Designing a minibinder against a DUF503 protein

The target is a DUF503 domain-containing protein from Bacillota, and the sequence used here may be just one domain of it. The binding site is a face of beta strands, rich in small and nonpolar side chains, together with nearby loops and part of a helix.

Target sequence: MFIRAIAIDIHIPGARTLKDKRQVLQSIIVRLRRLNLSVAEVGYQDQWQRAALGVAMVGADLGLLEQLQAQILRLIEESYPVEIAHWEIRDYE

The starting binder, a helical protein of 88 residues: MREFVRRLKRAAKNGATPNQLRAFLVVLAEEYGGLIPDQLEQAREQIREAEERGFSEEELISVIVSAIVALVLAIEFARRSRRRRRRR

Folding the sequences together gives this model.
């Protein structure tokens, strides 16, 4: 069993209200949960153009987790009006 | 929190049942439930939904472990944010 967590720092330049941010962020969260990923908003709750998402992944093969991570980052940047400012990972032995 | 996740992983590797793994969620709820109530409820809902959809034991173990890890991240970030606000 391999466990990887990723924290993703996201900018939402088109968000003009907190409601705009919520709509975009909820769409991302729902999409990731449909891929059987565990997702939580982990930061910047009081800012409307910034968010941090934590994604947890569990699998039998680290190579598959690496592929899933790349898929997640690509999905967010390509499918939503957001920019990923940075991301970081944590692996649990 | 790293040691908490290491214990969770070790329990799963050593054949803990889904109910035994849920005990880890109970610990977080008792200690940190007031800090991250929304994220805690979302983790509970995800696990309930997996049970209702008839996930296999192996699938349910994965959902419980990943939901707990996501909650751990939320707790860690919330503790940083509270320190910044208190300094104001």

All structures and binding outcomes described here are computed predictions, and none comes from an experiment.

At the start, the binder's fourth helix lies across the target's strands. Its first helix meets both ends of the target chain, and its third forms hydrogen bonds with the target's Ser38 and Glu41. Each step makes one or more substitutions in the best binder so far, called the incumbent. They are carried forward only if the variant becomes the new incumbent.

What happens with isoleucine in place of Val5, phenylalanine in place of Lys9 and glutamate in place of Gln39? The result is a large predicted loss. In the incumbent's first helix, Val5 touches the target's Tyr92, and Lys9 hydrogen-bonds to the target backbone at Met1, Tyr92 and Glu93. In its third helix, Gln39 bonds to the backbone of the target's Glu41. Phenylalanine cannot make lysine's bonds, and glutamate may be repelled by Glu41, but the variant cannot be placed reliably, so the cause is uncertain.

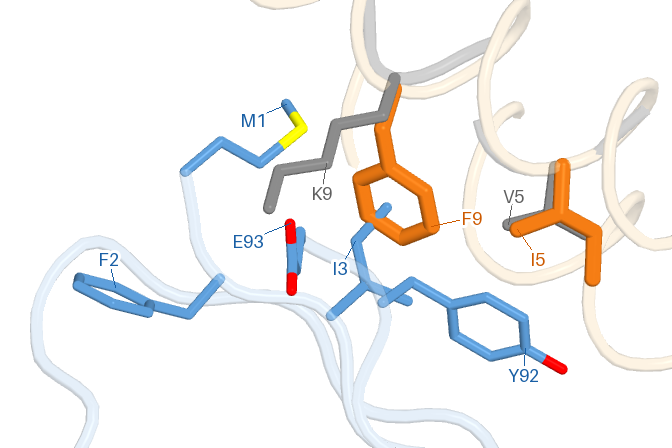
Phenylalanine at 9 and isoleucine at 5 are overlaid on the earlier pose near the target's Met1, Ile3, Tyr92 and Glu93, with old side chains gray, new ones orange and target residues blue. Only one of the repeated predictions is pictured each time, with dashes for its possible hydrogen bonds; the text goes by what most predictions agree on, which may be fewer bonds.

How does the binder fare with tyrosine in place of Gln39 and serine in place of Ala70? It is a far poorer predicted binder, with no dependable position on the target. Tyrosine may forfeit the backbone bond to the target's Glu41. Serine adds a hydroxyl where the fourth helix meets the target's Ser38, and burying such a group without a partner is costly. Either substitution could be responsible.

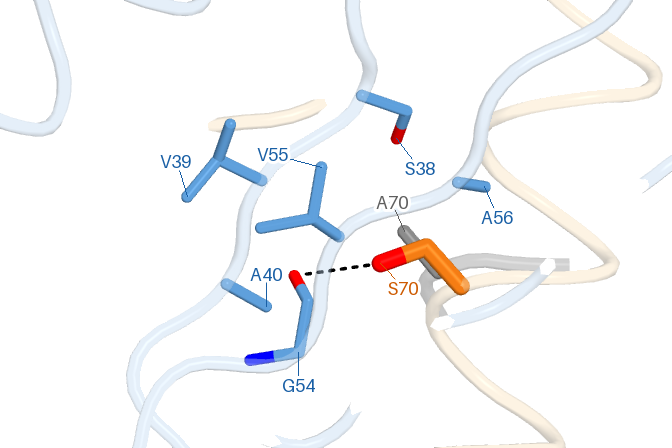
Serine in place of Ala70 is shown with the target's Ser38, Val39, Ala40 and Ala56.

What comes of proline in place of Lys9 and isoleucine in place of Val69? The pair is predicted to impair binding severely, and no trustworthy bound arrangement emerges. Proline lacks lysine's amino group and tends to break helices. Isoleucine adds bulk where Val69 already rests against the target's Ile3, Ala56 and Tyr92. A distorted first helix is plausible, though the two effects cannot be separated.

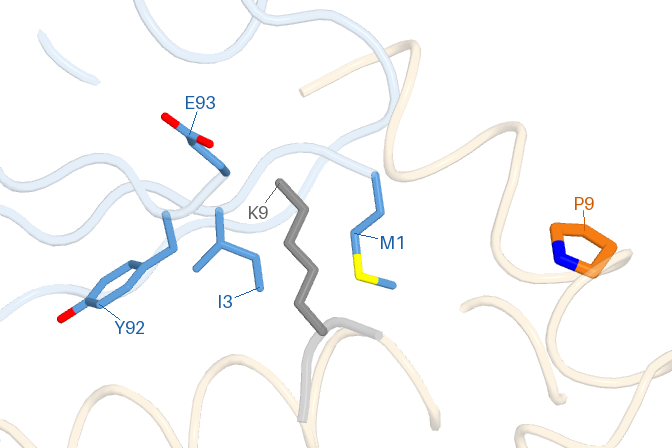
Proline in place of Lys9 is overlaid on the earlier pose beside the target's Met1, Ile3, Tyr92 and Glu93.

What does threonine in place of Lys9 do alone? It makes a poorer predicted binder. Threonine still touches the target's Ile3 and Glu93, but the contact with Met1 and all of lysine's backbone hydrogen bonds disappear. This short polar side chain seems to offer too little in return.

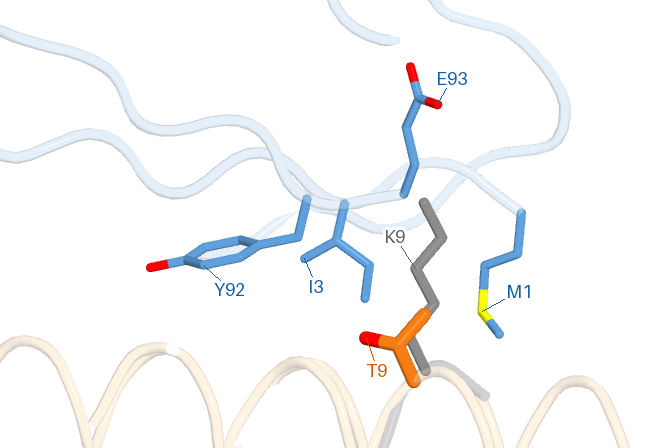
Threonine in place of Lys9 appears with the target's Met1, Ile3, Tyr92 and Glu93.

What about valine in place of Ala70? This is a predicted gain, and the variant becomes the incumbent. Alanine touches only the target's Ser38, whereas valine also reaches Val39, Ala40, Val55 and Ala56. Its added methyl groups probably fill a shallow space over these neighbouring strands, burying more nonpolar surface.

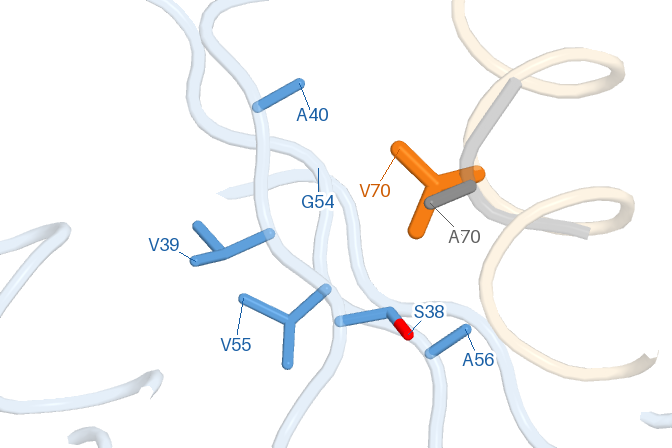
Valine in place of Ala70 is drawn with the target's Ser38, Val39, Ala40, Val55 and Ala56.

How does glutamate in place of Lys9 compare? It is predicted to impair binding, so lysine stays. Glutamate keeps only the contact with the target's Ile3 and loses the backbone bonds to Met1 and Tyr92, although the binder's Lys13 now touches Met1. A carboxylate cannot donate hydrogen bonds, and it may be unwelcome near the target's acidic Glu93.

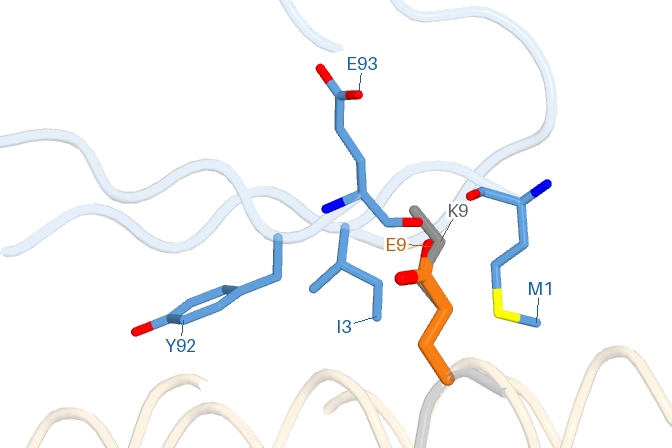
Glutamate in place of Lys9 is shown with the target's Met1, Ile3, Tyr92 and Glu93.

What follows from aspartate in place of Asn19, alanine in place of Gln46 and threonine in place of Ser66? Predicted binding is about level, and the incumbent stands. Position 19, in the second helix, has no lasting target contact either way. Alanine gives up glutamine's hydrogen bond to the target's Ser38. Threonine keeps serine's bond to that residue and extends its reach from the target's Ala56 to Met57 and Val58, while the binder's Val65 loses touch with Val58. Gains and losses may cancel.

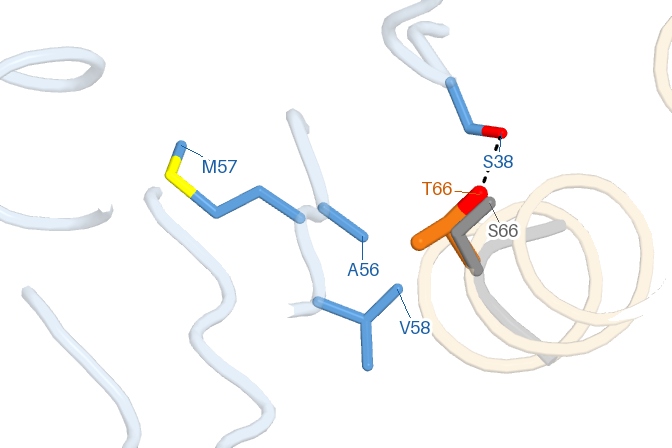
Threonine in place of Ser66 appears with the target's Ser38, Ala56, Met57 and Val58.

What is the effect of aspartate in place of Arg2, glutamate in place of Gln42 and isoleucine in place of Leu73? Together they give a better predicted binder, and all three are carried forward. Position 2 trades a backbone bond to the target's Asp91 for a salt bridge with Arg90 and a hydrogen bond to Tyr92. At position 42, a hydrogen bond to the target's Arg33 becomes a salt bridge. Isoleucine stays on the target's Gly54 and exchanges Ala7 for Ala5 and Val42. Pairing acids with the target's arginines is a likely reason, though this step isolates no substitution.

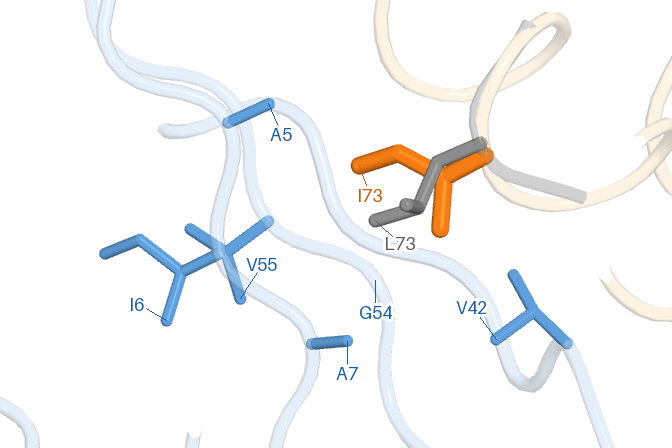
Isoleucine in place of Leu73 is drawn with the target's Ala5, Ala7, Val42 and Gly54.

What does asparagine in place of Lys13 bring? Predicted binding is essentially unchanged, and lysine remains. Asparagine hydrogen-bonds to the backbone of the target's Met1, where Lys13 has no consistent contact. However, the binder's Lys9 loses its own bond to Met1, so one bond appears simply to replace another.

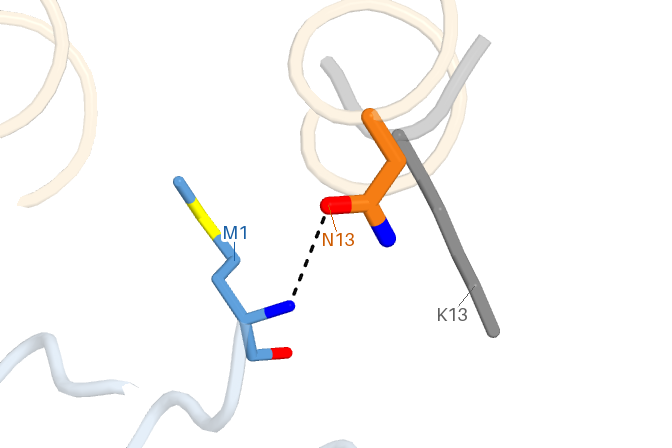
Asparagine in place of Lys13 is shown beside the target's Met1.

How do tyrosine in place of Arg6, alanine in place of Gln39 and methionine in place of Ala74 fare? They bring a large predicted loss. Tyrosine settles against the target's Tyr92, which arginine only grazes, but alanine drops the backbone bond to Glu41. Methionine touches the target's Val42 just as Ala74 does. Elsewhere, the binder's Asp2 and Gln46 lose close packing with the target's Arg90 and Ser38, respectively. The missing bond and crowding at position 74 could both contribute.

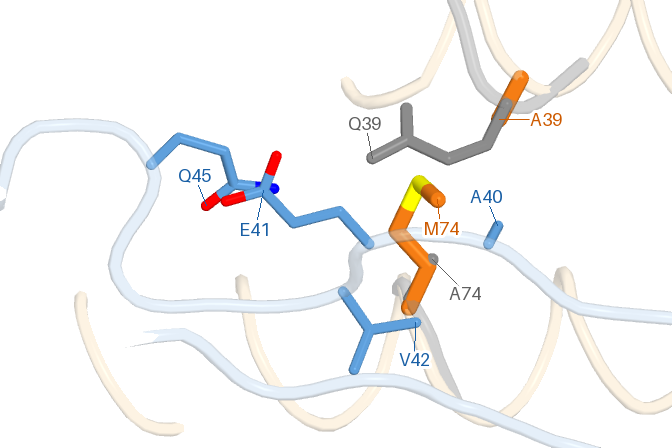
Methionine at 74 and alanine at 39 appear with the target's Ala40, Glu41, Val42 and Gln45.

And lysine in place of Gln39? It makes no appreciable difference to predicted binding, so glutamine is retained. Lysine preserves the hydrogen bond to the backbone of the target's Glu41, while the binder's Phe77 shifts from the target's Tyr44 toward Ala7. Position 39 may need a long hydrogen-bond donor more than glutamine specifically.

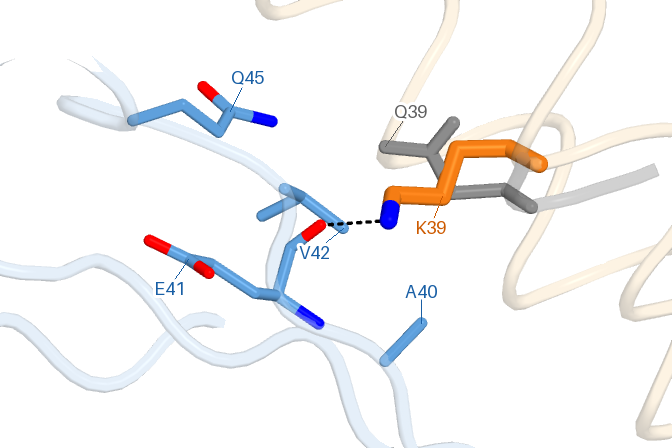
Lysine in place of Gln39 is drawn with the target's Ala40, Glu41, Val42 and Gln45.

What happens with asparagine in place of Gln39, alanine in place of Glu42 and tyrosine in place of Ala74? This variant is a poorer predicted binder. Asparagine, one carbon shorter than glutamine, merely brushes the target's Ala40 and Glu41 and misses the backbone bond. Alanine removes the salt bridge with the target's Arg33, and tyrosine finds no partner beyond Val42 despite its size. The lost polar links offer a reasonable explanation, though bulk may also matter.

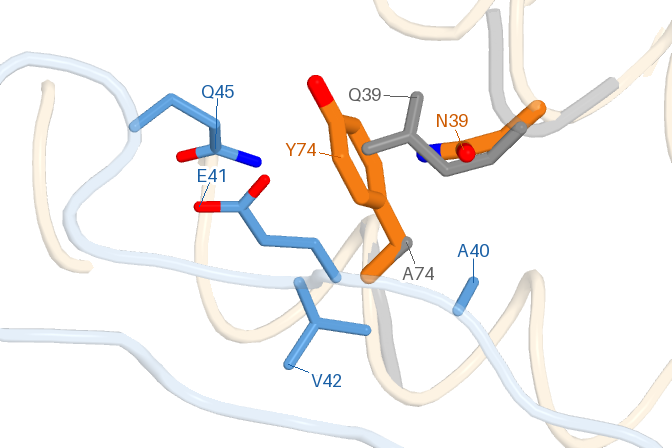
Asparagine at 39 and tyrosine at 74 are shown with the target's Ala40, Glu41, Val42 and Gln45.

What comes of leucine in place of Val65 and tyrosine in place of Phe77? Predicted binding holds steady, and neither is adopted. Leucine keeps the target's Val58 and swaps Ile3 for Met1, which the binder's Ala12 stops touching. Tyrosine keeps the target's Val42 and Ala52 and exchanges Gly43 and Tyr44 for Ala7. These conservative substitutions seem to redistribute the fourth helix's contacts without improving its fit.

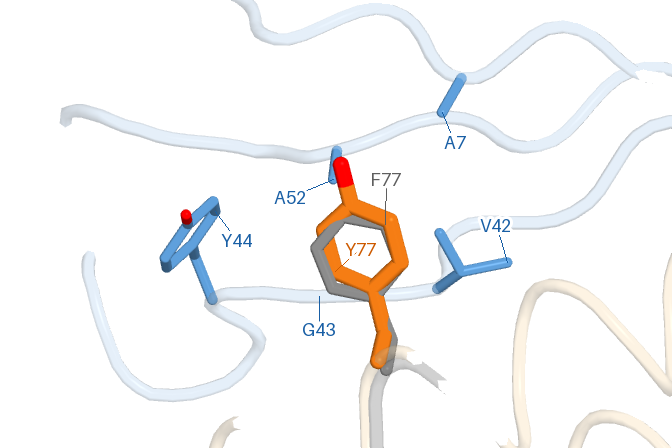
Tyrosine in place of Phe77 appears with the target's Ala7, Val42, Gly43, Tyr44 and Ala52.

How does the binder respond to valine in place of Lys9 and lysine in place of Ser62? The pair is predicted to improve binding, and both enter the incumbent. Valine touches the target's Ile3 and Glu93 but makes none of lysine's backbone bonds. The new Lys62 lies against the target's Val58, which serine hardly reaches. The binder's Lys13 also picks up the target's Glu93, and its Val70 the target's Gly54. Threonine at position 9 has the same partners as valine yet gives a predicted loss in an earlier design, so those contacts alone do not explain the gain. Valine's wholly nonpolar surface may suit Ile3 better, or Lys62 may supply the benefit.

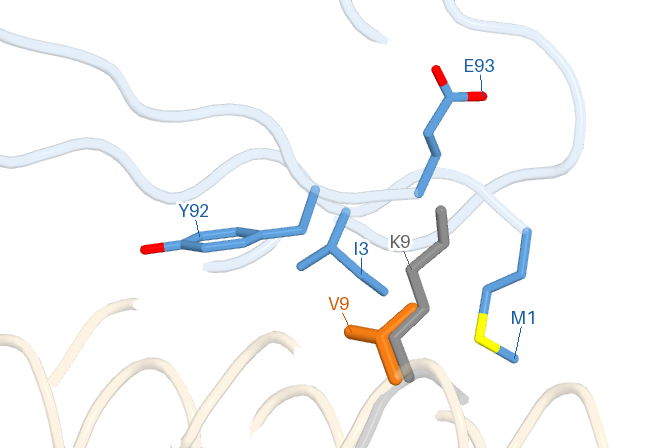
Valine in place of Lys9 is drawn with the target's Met1, Ile3, Tyr92 and Glu93.

What if leucine returns in place of Ile73? The predicted effect is neutral, and isoleucine stays. Leucine keeps the target's Ala5 and Gly54 while losing Val42. Either isomer seems to serve, which suggests that the earlier predicted gain involving this position owes more to the binder's Asp2, Glu42 or both.

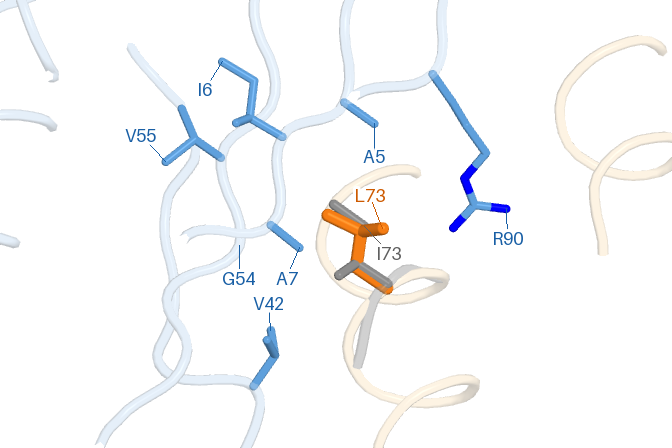
Leucine in place of Ile73 is shown with the target's Ala5, Ala7, Val42 and Gly54.

What does glutamate in place of Ala67 do? It yields a better predicted binder, which takes over as the incumbent. Alanine scarcely meets the target's Ser38, while glutamate lies against it and forms a hydrogen bond. The binder's Gln46 gives up its own bond to Ser38 and touches the target's Arg33, and the binder's Val70 loses the target's Gly54. A carboxylate is a good acceptor for a serine hydroxyl, which may make the exchange worthwhile.

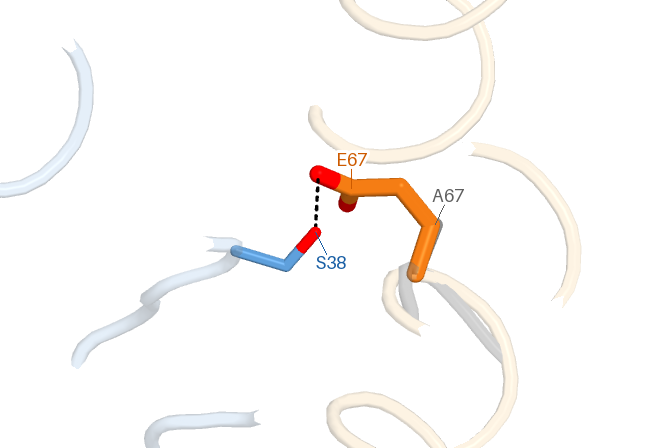
Glutamate in place of Ala67 appears beside the target's Ser38.

What follows from isoleucine in place of Val5, tyrosine in place of Val70 and tryptophan in place of Ile73? The predicted loss is large. Isoleucine keeps the contact with the target's Tyr92. Tyrosine loses the target's Val55 and Ala56, while tryptophan leaves Gly54 and spreads to Ala7, Glu88 and Arg90. The binder's Arg80 gains a salt bridge with the target's Glu88, but the binder's Gln39 and Ser66 lose their hydrogen bonds. The large rings may prop the fourth helix away from the strands.

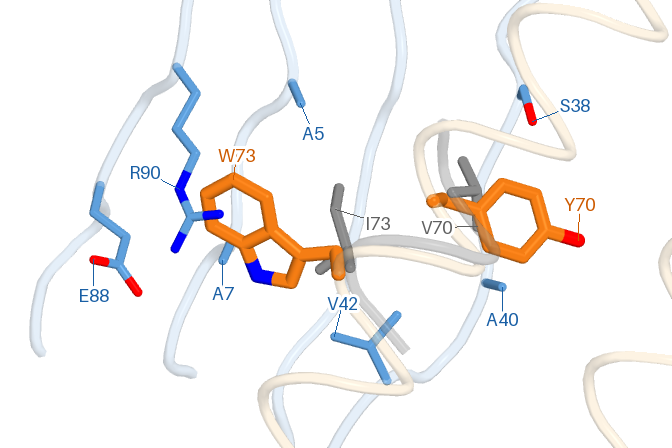
Tyrosine at 70 and tryptophan at 73 are drawn with the target's Ala5, Ala7, Ser38, Ala40, Val42, Glu88 and Arg90.

How do asparagine in place of Lys13 and threonine in place of Ser66 fare together? They leave predicted binding much as it is, and neither is kept. Asparagine trades contact with the target's Glu93 for a backbone bond to Met1. Threonine retains the target's Ser38 and Ala56 and again adds Met57 and Val58. The contacts do not explain why the broader interface brings no benefit.

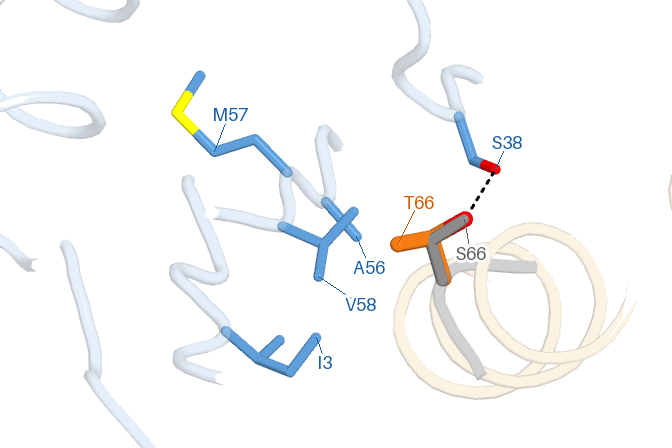
Threonine in place of Ser66 is shown with the target's Ile3, Ser38, Ala56, Met57 and Val58.

What about asparagine in place of Lys13 alone, now that position 9 is valine? Predicted binding is again about the same, and the incumbent stands. Asparagine leaves the target's Glu93 to bond with the backbone of Met1, and the binder's Val9 gains contact with the target's Tyr92. Position 13 appears to do equally well with either end of the target chain.

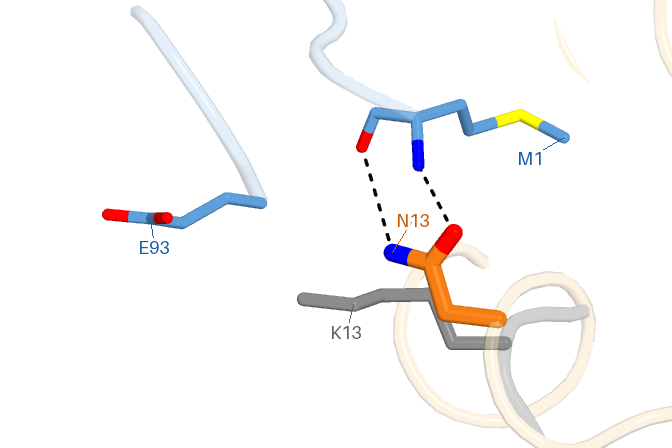
Asparagine in place of Lys13 appears with the target's Met1 and Glu93.

The best design overall carries Asp2, Val9, Glu42, Lys62, Glu67, Val70 and Ile73. It is a far better predicted binder than the starting design, and its interface is modelled with confidence.

Its sequence: MDEFVRRLVRAAKNGATPNQLRAFLVVLAEEYGGLIPDQLEEAREQIREAEERGFSEEELIKVIVSEIVVLVIAIEFARRSRRRRRRR

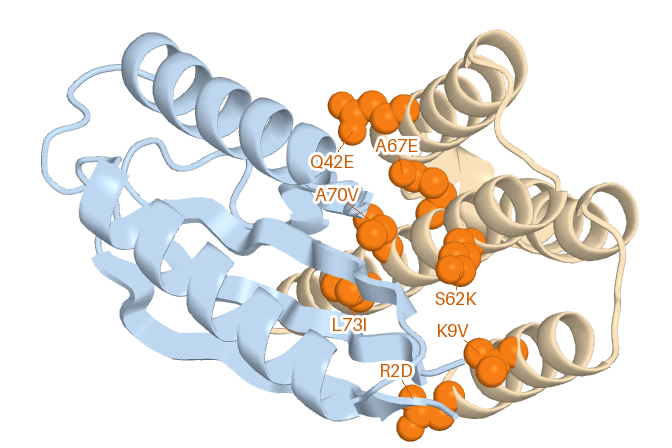
The whole final complex is shown with the target pale blue, the binder pale orange and the side chains that differ from the start as orange spheres.

Against this target, the predictions favor a fourth helix that lies close to the strands and presents nonpolar side chains of suitable size. Valine at binder position 70 is the clearest case, spanning the strands around the target's Ala40 and Ala56. Around it, the binder does well with valine at 69, valine or leucine at 65, isoleucine or leucine at 73, alanine at 74 and phenylalanine or tyrosine at 77.

Around that core, the predictions favor matched polar partners. Glutamate at binder position 67 and serine or threonine at 66 engage the target's Ser38, and a long donor at 39, glutamine or lysine, reaches the backbone of the target's Glu41. Acids at binder positions 2 and 42 pair with the target's Arg90 and Arg33, though their benefit is seen only in combination. The same caution applies to valine at 9 and lysine at 62, which cover the target's Ile3 and Val58.

The predictions disfavor threonine or glutamate at binder position 9. With less certainty, because these substitutions come in groups, they also argue against proline or phenylalanine at 9, serine at 70, bulky side chains at 70, 73 and 74, and giving up the hydrogen bond at 39 or the salt bridge at 42.